# Substitutions in a nanobody against a thioredoxin domain-containing protein

The target is a thioredoxin domain-containing protein from a Marinimicrobia bacterium.

Target sequence: MFSLRKEFSTVFFVASILSAQFGELPPIKFDLTNGERIKFEDLSKKELVLIDYWALWCAPCLNKMSHLDRFQKEFASKGLKIISVNIDSERSISKVKSYIRSKGYSMLIAFDSSKENFRLVNGISIPYTILVNTEGKILYRHSGYVPGDEDILRKKIEIALNIPSGNS

Starting nanobody, numbered sequentially: QVQLQESGGGLVQPGGSLRLSCAASGSISSIYLAGWYRQAPGKQREPVAISLDEDDTDYAEPVKGRFTISRDNAQNKVYLQMNSLKPEDTAVYYCWLLGLDSDDVSWGQGTQVTVSS

This is the structural model for those sequences.
């Protein structure tokens, strides 16, 4: 006796492949350092959004964050919003806040201590970067960081904002 | 510029212990963050332990309860005590640190740890 489950499984499998192929983000929320909770959609309706996943134990992440601060300052008036999502365990939250305060970074900082947000965006390892346009389309997704990768990211931002590539 | 030098690696039998040391020299202020990474042959470099403060440490799951990170801020040294070593712990171990006034992480050149059965 053939079950209807075969047909449902086939349709579900095709839908999952198409979703991954188009690269849309699921509904995610950000718990900001000031206690406010915001939805990704409320950010992305207005601005190009760069999502960065990091932790204090991630030495390459720490090197990348100063470049993200520079980008937030440079491109904020041109429609870029950066949100750096911390995935350290909950016991580290006060140290994370102290680190951010000492650095004076200009981008939004959020906590994802459960890593639920990170799993929802198919995060496997950090550093992890996602660039999303105002239509919710993923324009760039990258794992890892080596010196020089910030130049590639800068060019992706400039293209997405329709800014001529600078000789910076 | 900060230079990091690891020492204390070597060959050890399973169940044995090693203590890695990392000495910082050059233009360094106080240690802010410090940690250890390791890279096994053919694998990606992975985090092992972090010292967020003298009394605030965390570990990767495979090494919890066996490894202890510590630091000596006065001497700008970082340590990794490795107990109950397993063949899976065989890797090059890298020290890293971030100084209080530095924007960039400093890395050591690595020390080989080999645990042979």
């Amino acid at each position: 006796m053939f079950s209807l489950r075969k047909e449902f499984s086939t349709v579900f499998f095709v839908a999952s492949i198409l979703s991954a192929q188009f690269g849309e983000l699921p509904p995610i929320k950000f718990d900001l350092t000031n206690g406010e909770r915001i939805k990704f959609e409320d950010l992305s309706k207005k601005e190009l959004v760069l999502i960065d996943y990091w932790a204090l134990w991630c030495a390459p992440c720490l090197n990348k964050m100063s470049h993200l601060d520079r980008f937030q300052k440079e491109f904020a008036s041109k429609g870029l919003k950066i949100i750096s999502v911390n995935i350290d365990s909950e016991r580290s939250i006060s140290k994370v806040k102290s680190y951010i305060r000492s650095k004076g970074y200009s981008m939004l900082i959020a906590f994802d201590s459960s890593k639920e947000n990170f799993r929802l965006v198919n995060g496997i390892s950090i550093p992890y970067t996602i660039l999303v346009n105002t239509e919710g389309k993923i324009l760039y997704r990258h794992s890892g960081y080596v010196p020089g990768d910030e130049d590639i990211l800068r060019k992706k931002i400039e293209i997405a904002l329709n800014i001529p590539s600078g000789n910076s | 510029q900060v230079q990091l030098q690891e020492s204390g690696g070597g060959l050890v039998q399973p169940g044995g212990s090693l203590r890695l040391s990392c000495a910082a020299s050059g233009s360094i202020s106080s240690i802010y963050l410090a940690g250890w990474y390791r890279q096994a042959p053919g694998k990606q470099r992975e985090p092992v332990a972090i010292s967020l403060d003298e009394d605030d440490t965390d570990y990767a799951e495979p090494v919890k309860g066996r490894f202890t990170i510590s630091r000596d801020n006065a001497q700008n040294k970082v340590y990794l005590q490795m107990n109950s070593l397993k063949p899976e712990d065989t890797a090059v171990y890298y020290c890293w640190l971030l100084g209080l006034d530095s924007d960039d992480v400093s890395w050591g050149q690595g020390t080989q740890v080999t645990v042979s059965s």

Every structure and outcome here is computed, and none comes from measurement.

## Aspartate 56 to methionine, aspartate 103 to glycine

Problem: In the binder, CDR2's Asp56 forms a salt bridge with target Arg91, while CDR3's Asp103 grazes target Leu62 and Lys103. Is this variant's predicted binding better, worse or the same?

Solution: About the same, so the starting nanobody remains the working design. Met56 only brushes Arg91, while Gly103's backbone hydrogen-bonds to Lys103, possibly offsetting the lost bridge.

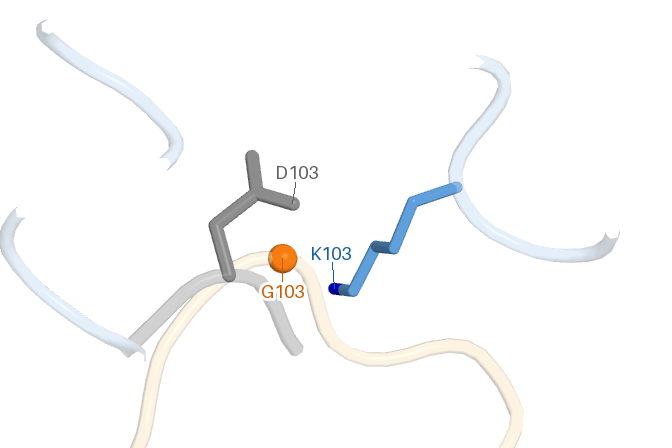
Aspartate 103 to glycine beside target Lys103, with the old residue gray, the new orange and the target blue. In every panel, a dashed line is a polar contact in that particular model; some don't hold up in repeat predictions, and the text doesn't count them.

## Aspartate 58 to serine

Problem: CDR2's Asp58 also forms a salt bridge with target Arg91. Is this variant expected to bind worse?

Solution: Yes, far worse. Ser58 makes no lasting contact, probably because a short, neutral side chain cannot hold the arginine.

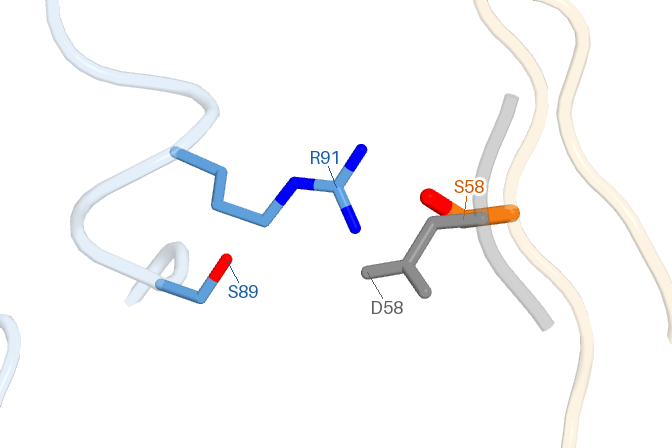
Aspartate 58 to serine, with target Ser89 and Arg91.

## Aspartate 56 to glutamine, valine 105 to lysine

Problem: Binder Asp56 pairs with target Arg91. CDR3's Val105 rests against target Ala59, Leu62 and Asn63, its backbone hydrogen-bonding to the last. Do these substitutions improve predicted binding?

Solution: No, they make it far worse, and the variant cannot be placed reliably. A charge on that largely nonpolar patch is a plausible cause, though neither substitution is isolated.

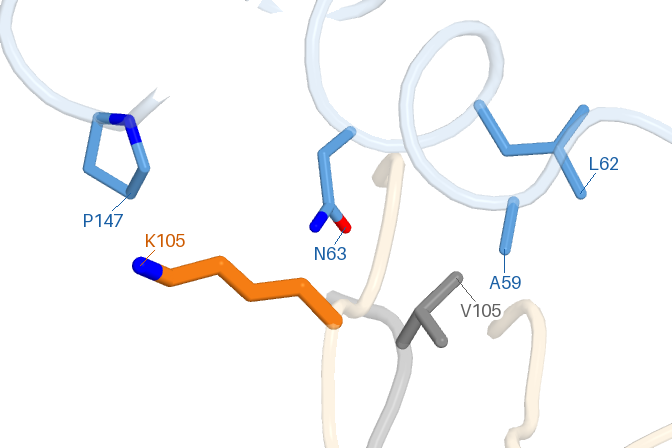
Valine 105 to lysine, overlaid on the earlier pose near target Ala59, Leu62 and Asn63.

## Threonine 57 to serine

Problem: CDR2's Thr57 hydrogen-bonds through its backbone to target Arg91. Would this variant be predicted to bind less well?

Solution: No, better, and it becomes the working design. Ser57 keeps the same bond, so the contacts do not explain the gain.

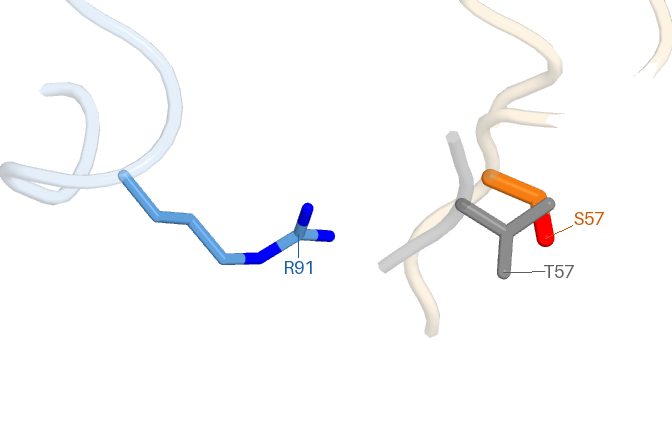
Threonine 57 to serine, with target Arg91.

## Leucine 33 to arginine, aspartate 53 to glutamine, leucine 98 to tryptophan

Problem: CDR1's Leu33 lies against target Tyr99, CDR2's Asp53 grazes target Lys95, and CDR3's Leu98 brushes target Tyr99 and Lys103. Is modelled binding diminished?

Solution: Yes, greatly, and no dependable complex emerges. Arginine near the target's lysines may be repelled, or tryptophan may crowd the interface.

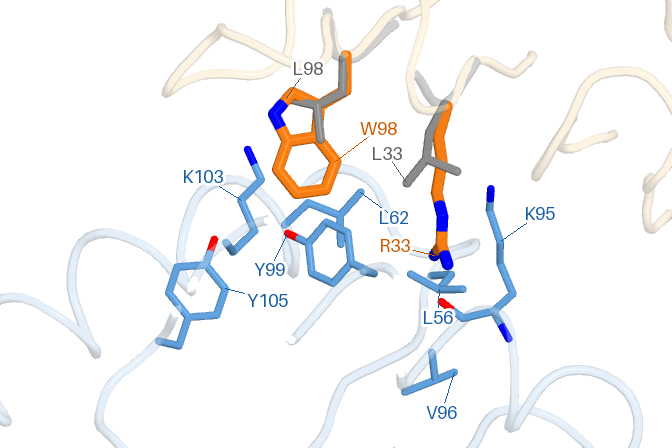
Leucine 33 to arginine and leucine 98 to tryptophan, overlaid on the earlier pose near target Lys95, Tyr99 and Lys103.

## Serine 102 to tyrosine

Problem: The backbone of CDR3's Ser102 hydrogen-bonds to target Lys103. Is predicted binding better, worse or unchanged?

Solution: Roughly unchanged, so serine stays. Tyr102 keeps the bond, which needs no particular side chain, while binder Val105 stops packing against target Asn63.

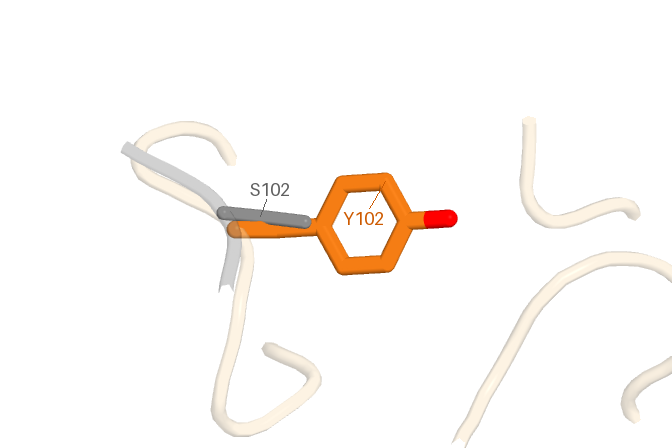
Binder serine 102 to tyrosine, with no target residue near enough to draw.

## Leucine 33 to isoleucine, serine 57 to asparagine

Problem: Binder Leu33 touches target Tyr99, and binder Ser57's backbone bonds to target Arg91. Is this variant expected to bind worse?

Solution: Yes, worse. Ile33 still meets Tyr99, but Asn57 has no stable contact. The lost bond may matter, although isoleucine's different branching could contribute.

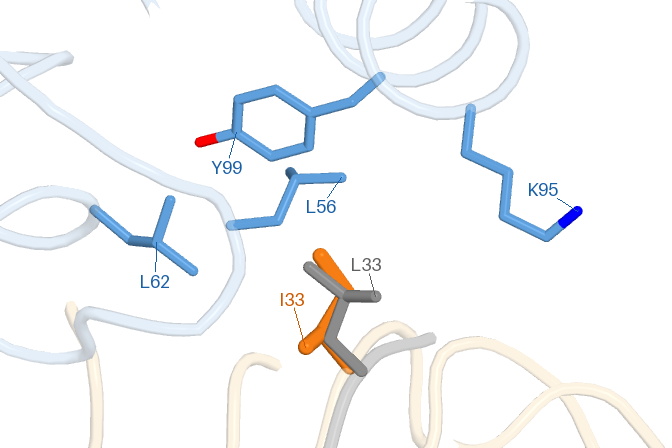
Leucine 33 to isoleucine, with target Leu56, Leu62, Lys95 and Tyr99.

## Leucine 52 to methionine, aspartate 104 to lysine

Problem: CDR2's Leu52 sits against target Leu56 and Lys95, with a backbone hydrogen bond to the lysine. CDR3's Asp104 skims target Asn63 and Ser66. Do these substitutions strengthen predicted binding?

Solution: Yes, and both join the working design. Met52 keeps the packing without the bond, and Lys104 grazes Asn63. Binder Tyr32 gains contacts with target Ser98 and Ser102, and binder Asp53 gains a salt bridge to Lys95, so the benefit may be indirect.

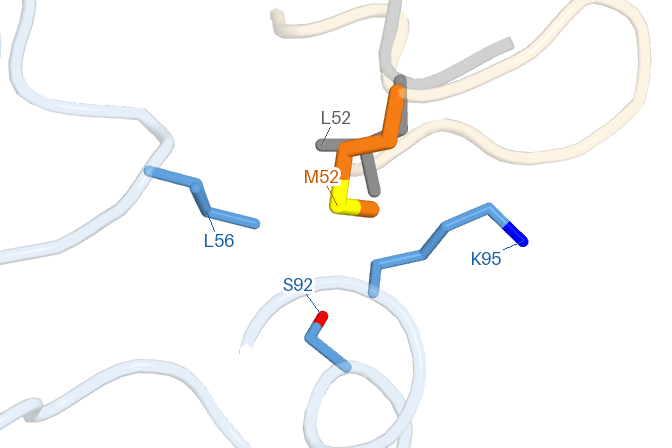
Leucine 52 to methionine, with target Leu56, Ser92 and Lys95.

## Isoleucine 50 to threonine, methionine 52 to arginine, aspartate 53 to phenylalanine

Problem: In CDR2, Ile50 covers target Leu56 and Trp57, Met52 meets target Leu56 and Lys95, and Asp53 pairs with that lysine. Would this variant be predicted to bind less well?

Solution: Yes, far less well, with no trustworthy placement. Reduced nonpolar cover and a positive charge beside Lys95 are likely reasons.

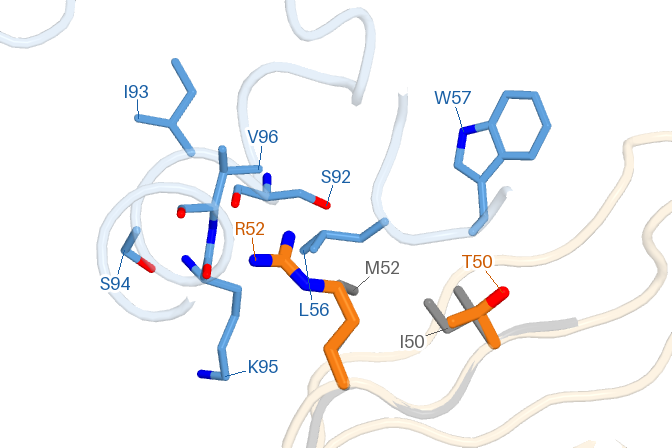
Methionine 52 to arginine and isoleucine 50 to threonine, overlaid on the earlier pose near target Leu56, Trp57 and Lys95.

## Glycine 99 to threonine

Problem: CDR3's Gly99 makes no persistent target contact. Is modelled binding diminished?

Solution: No, it is about level, and glycine stays. Thr99 likewise finds no partner. Binder Tyr37 gains packing against target Pro60, perhaps balancing contacts lost by binder Tyr32 and Asp56.

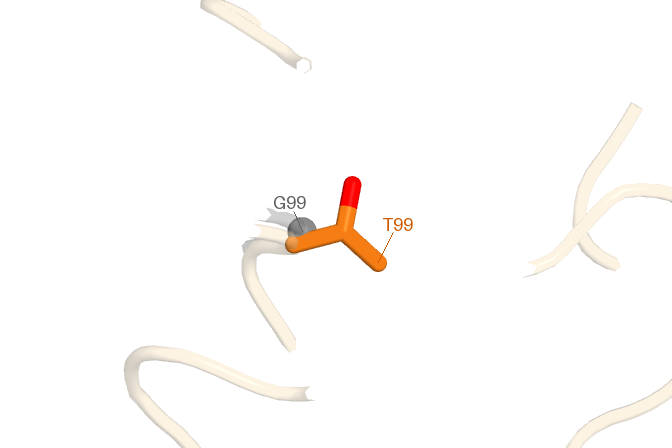
Glycine 99 to threonine, with no target residue near enough to draw.

## Tyrosine 32 to phenylalanine, aspartate 56 to glutamine, glycine 99 to threonine

Problem: CDR1's Tyr32 hydrogen-bonds to target Ser98, Tyr99 and Ser102, packing against the last two. Binder Asp56 now pairs with target Lys95, and binder Gly99 has no partner. Is predicted binding better, worse or the same?

Solution: Better, and all three substitutions are kept. Phe32 lies along target Lys95, Ser98 and Tyr99, Gln56 hydrogen-bonds to target Arg91's backbone, and Thr99 brushes target Lys103. Binder Leu33 shifts from target Tyr99 to Leu56, while binder Met52 adds target Ser92 and a backbone bond to Lys95. Closer packing along this helix may explain the gain, but no single substitution can be credited.

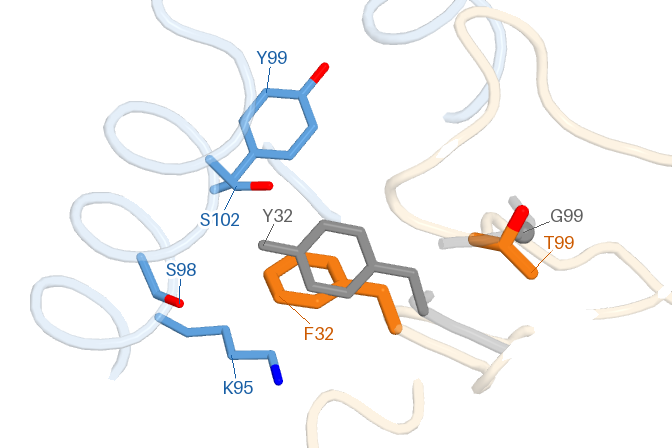
Tyrosine 32 to phenylalanine and glycine 99 to threonine, with target Lys95, Ser98 and Tyr99.

## Leucine 33 to lysine, lysine 104 to arginine

Problem: Binder Leu33 contacts target Leu56 and Lys95. Binder Lys104 now hydrogen-bonds to target Asn63, Ser66 and His67. Is this variant expected to bind worse?

Solution: Yes, far worse, and its position is uncertain. As with Arg33 earlier, a positive charge in a nonpolar site beside Lys95 is suspect, though not isolated.

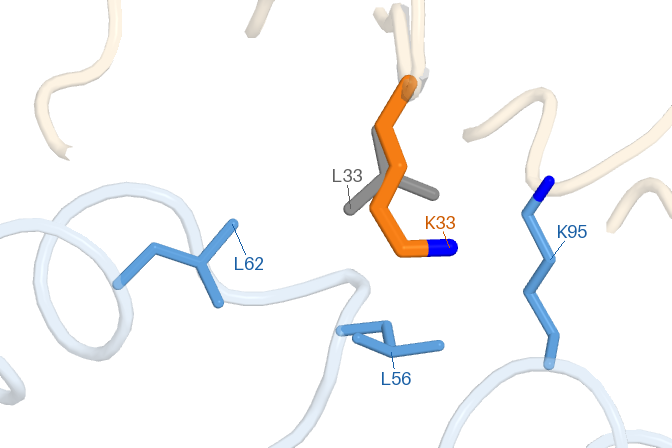
Leucine 33 to lysine, overlaid on the earlier pose near target Leu56, Leu62 and Lys95.

## Aspartate 53 to serine, lysine 104 to proline

Problem: Binder Asp53 now lacks a stable contact, while binder Lys104 bonds to target Asn63, Ser66 and His67. Do these substitutions improve predicted binding?

Solution: No, they worsen it. Ser53 stays unengaged, Pro104 only rests against Asn63, and binder Asp103 leaves target Ser66. Proline's rigid backbone may distort CDR3.

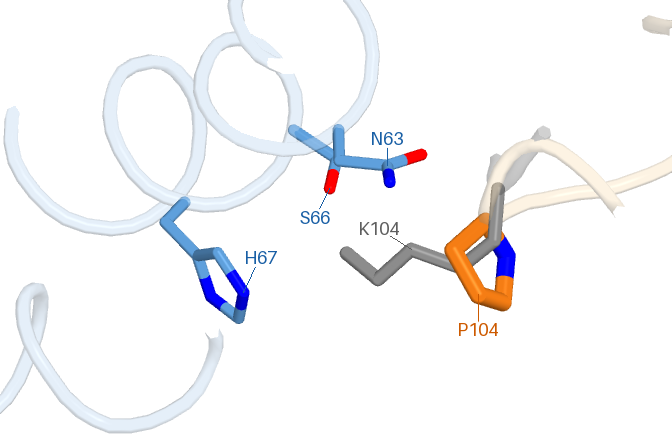
Lysine 104 to proline, with target Asn63, Ser66 and His67.

## Phenylalanine 32 to glutamine, serine 57 to tyrosine, leucine 100 to aspartate

Problem: Binder Phe32 covers target Lys95, Ser98 and Tyr99, and binder Ser57 bonds to target Arg91. CDR3's Leu100 touches target Ser102, its backbone bonding to target Lys103. Would predicted binding be weaker?

Solution: No, about equal, and the working design stands. Tyr57 loses its contact, but Asp100 keeps the backbone bond and Gln32 hydrogen-bonds to target Ser102 and Lys103. New contacts from binder Leu33 and Thr99 may also compensate.

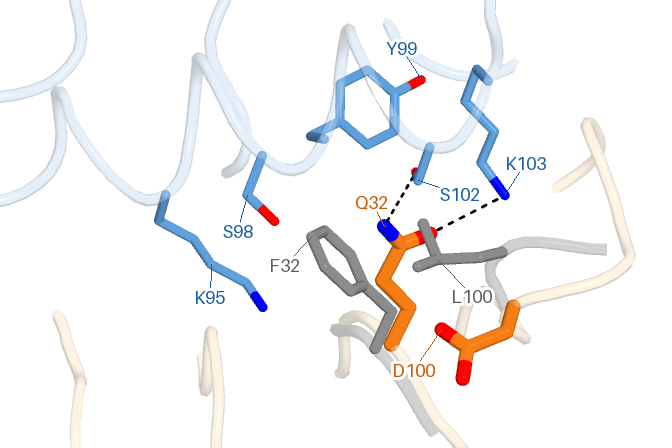
Phenylalanine 32 to glutamine and leucine 100 to aspartate, with target Tyr99, Ser102 and Lys103.

## Phenylalanine 32 to valine, tryptophan 96 to isoleucine, aspartate 103 to leucine

Problem: Binder Phe32 lines the helix around target Ser98, and CDR3's Trp96 covers target Ala59 and Leu62. Binder Asp103 touches target Ser66 and forms a salt bridge with target Lys103. Is modelled binding diminished?

Solution: Yes, severely, leaving no convincing arrangement. Removing two aromatic rings and a salt bridge together probably strips away too much.

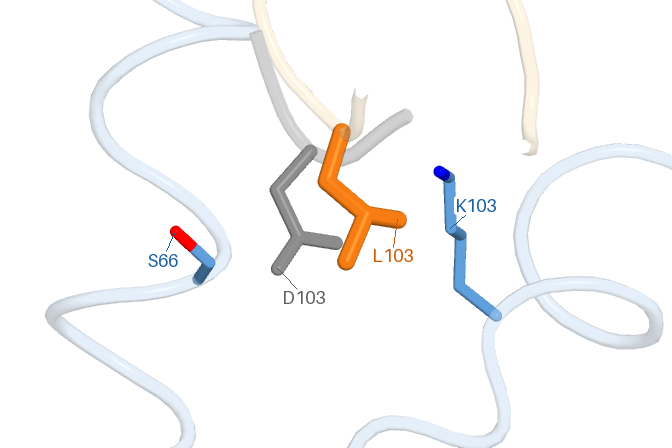
Aspartate 103 to leucine, overlaid on the earlier pose near target Ser66 and Lys103.

## Phenylalanine 32 to methionine

Problem: Binder Phe32 rests on target Lys95, Ser98 and Tyr99. Is predicted binding better, worse or the same?

Solution: About the same, so phenylalanine stays. Met32 meets target Tyr99 and Lys103, and several contacts shift elsewhere, suggesting that a ring is optional here.

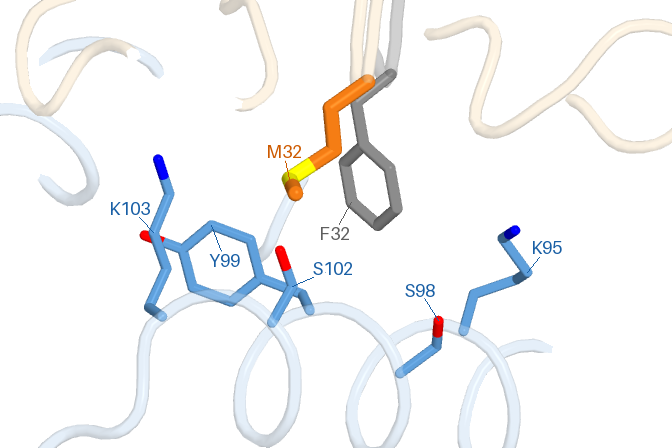
Phenylalanine 32 to methionine, with target Lys95, Tyr99 and Lys103.

## Leucine 33 to alanine, tryptophan 96 to tyrosine, leucine 98 to lysine

Problem: In the binder, Leu33 meets target Leu56 and Lys95, Trp96 covers target Ala59 and Leu62, and Leu98 touches target Tyr99. Is this variant expected to bind worse?

Solution: Yes, far worse, without a reliable binding geometry. Shrinking two nonpolar side chains and charging a third plausibly disrupts the interface's core.

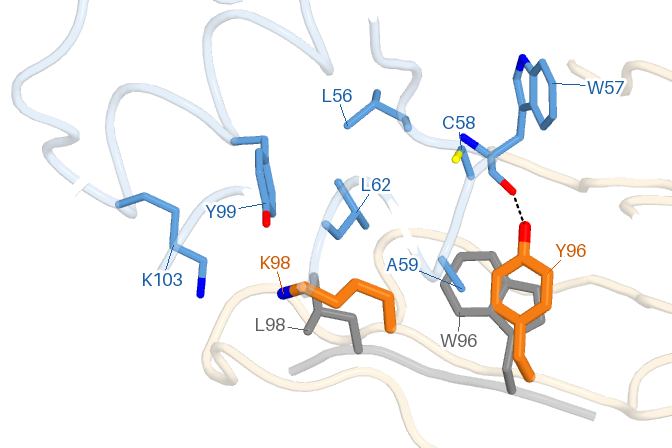
Leucine 98 to lysine and tryptophan 96 to tyrosine, with target Ala59, Leu62 and Tyr99.

## Lysine 104 to glutamate

Problem: Binder Lys104 hydrogen-bonds to target Asn63, Ser66 and His67. Does reversing its charge improve predicted binding?

Solution: No, it stays roughly level, and lysine remains. Glu104 merely grazes Asn63, so those bonds seem to contribute little.

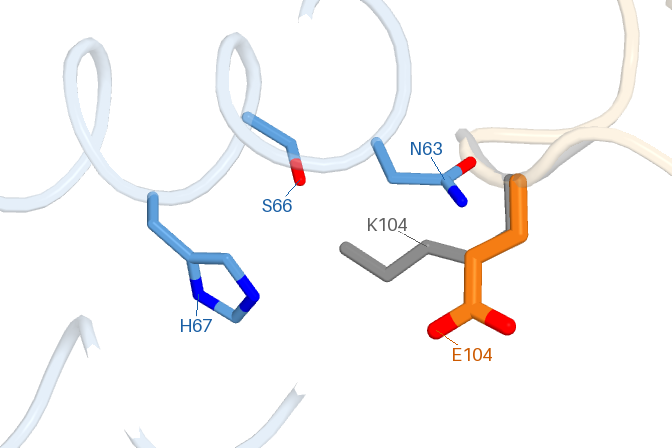
Lysine 104 to glutamate, with target Asn63, Ser66 and His67.

## The final design and what the target wants

The best design carries Phe32, Met52, Gln56, Ser57, Thr99 and Lys104. It is predicted to bind far better than the start, with a confidently modelled interface.

Final sequence: QVQLQESGGGLVQPGGSLRLSCAASGSISSIFLAGWYRQAPGKQREPVAISMDEDQSDYAEPVKGRFTISRDNAQNKVYLQMNSLKPEDTAVYYCWLLTLDSDKVSWGQGTQVTVSS

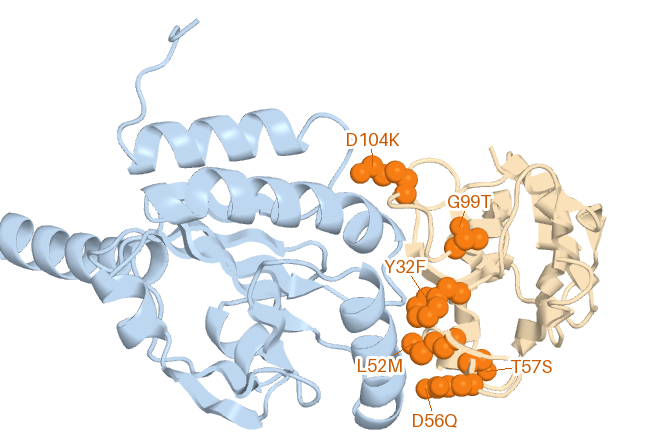
The final complex, with the target pale blue, the binder pale orange and substituted side chains as orange spheres.

The predictions favor nonpolar cover for target Leu56, Trp57, Ala59, Pro60, Leu62 and Tyr99. The binder supplies it through Leu33, Ile50, Met52, Trp96, Leu98 and Val105, supported by framework Tyr37, Pro47 and Trp107. Every variant placing a positive charge at binder position 33, 52, 98 or 105, or shrinking Trp96, fares far worse, though always alongside other substitutions.

Around that core, the predictions favor serine over threonine at binder position 57 and aspartate over serine at 58, although Asp58's salt bridge is not among the final contacts. Position 32 accepts phenylalanine or methionine against the target helix. Position 104 accepts either charge, but proline there, tested only with Ser53, appears best avoided.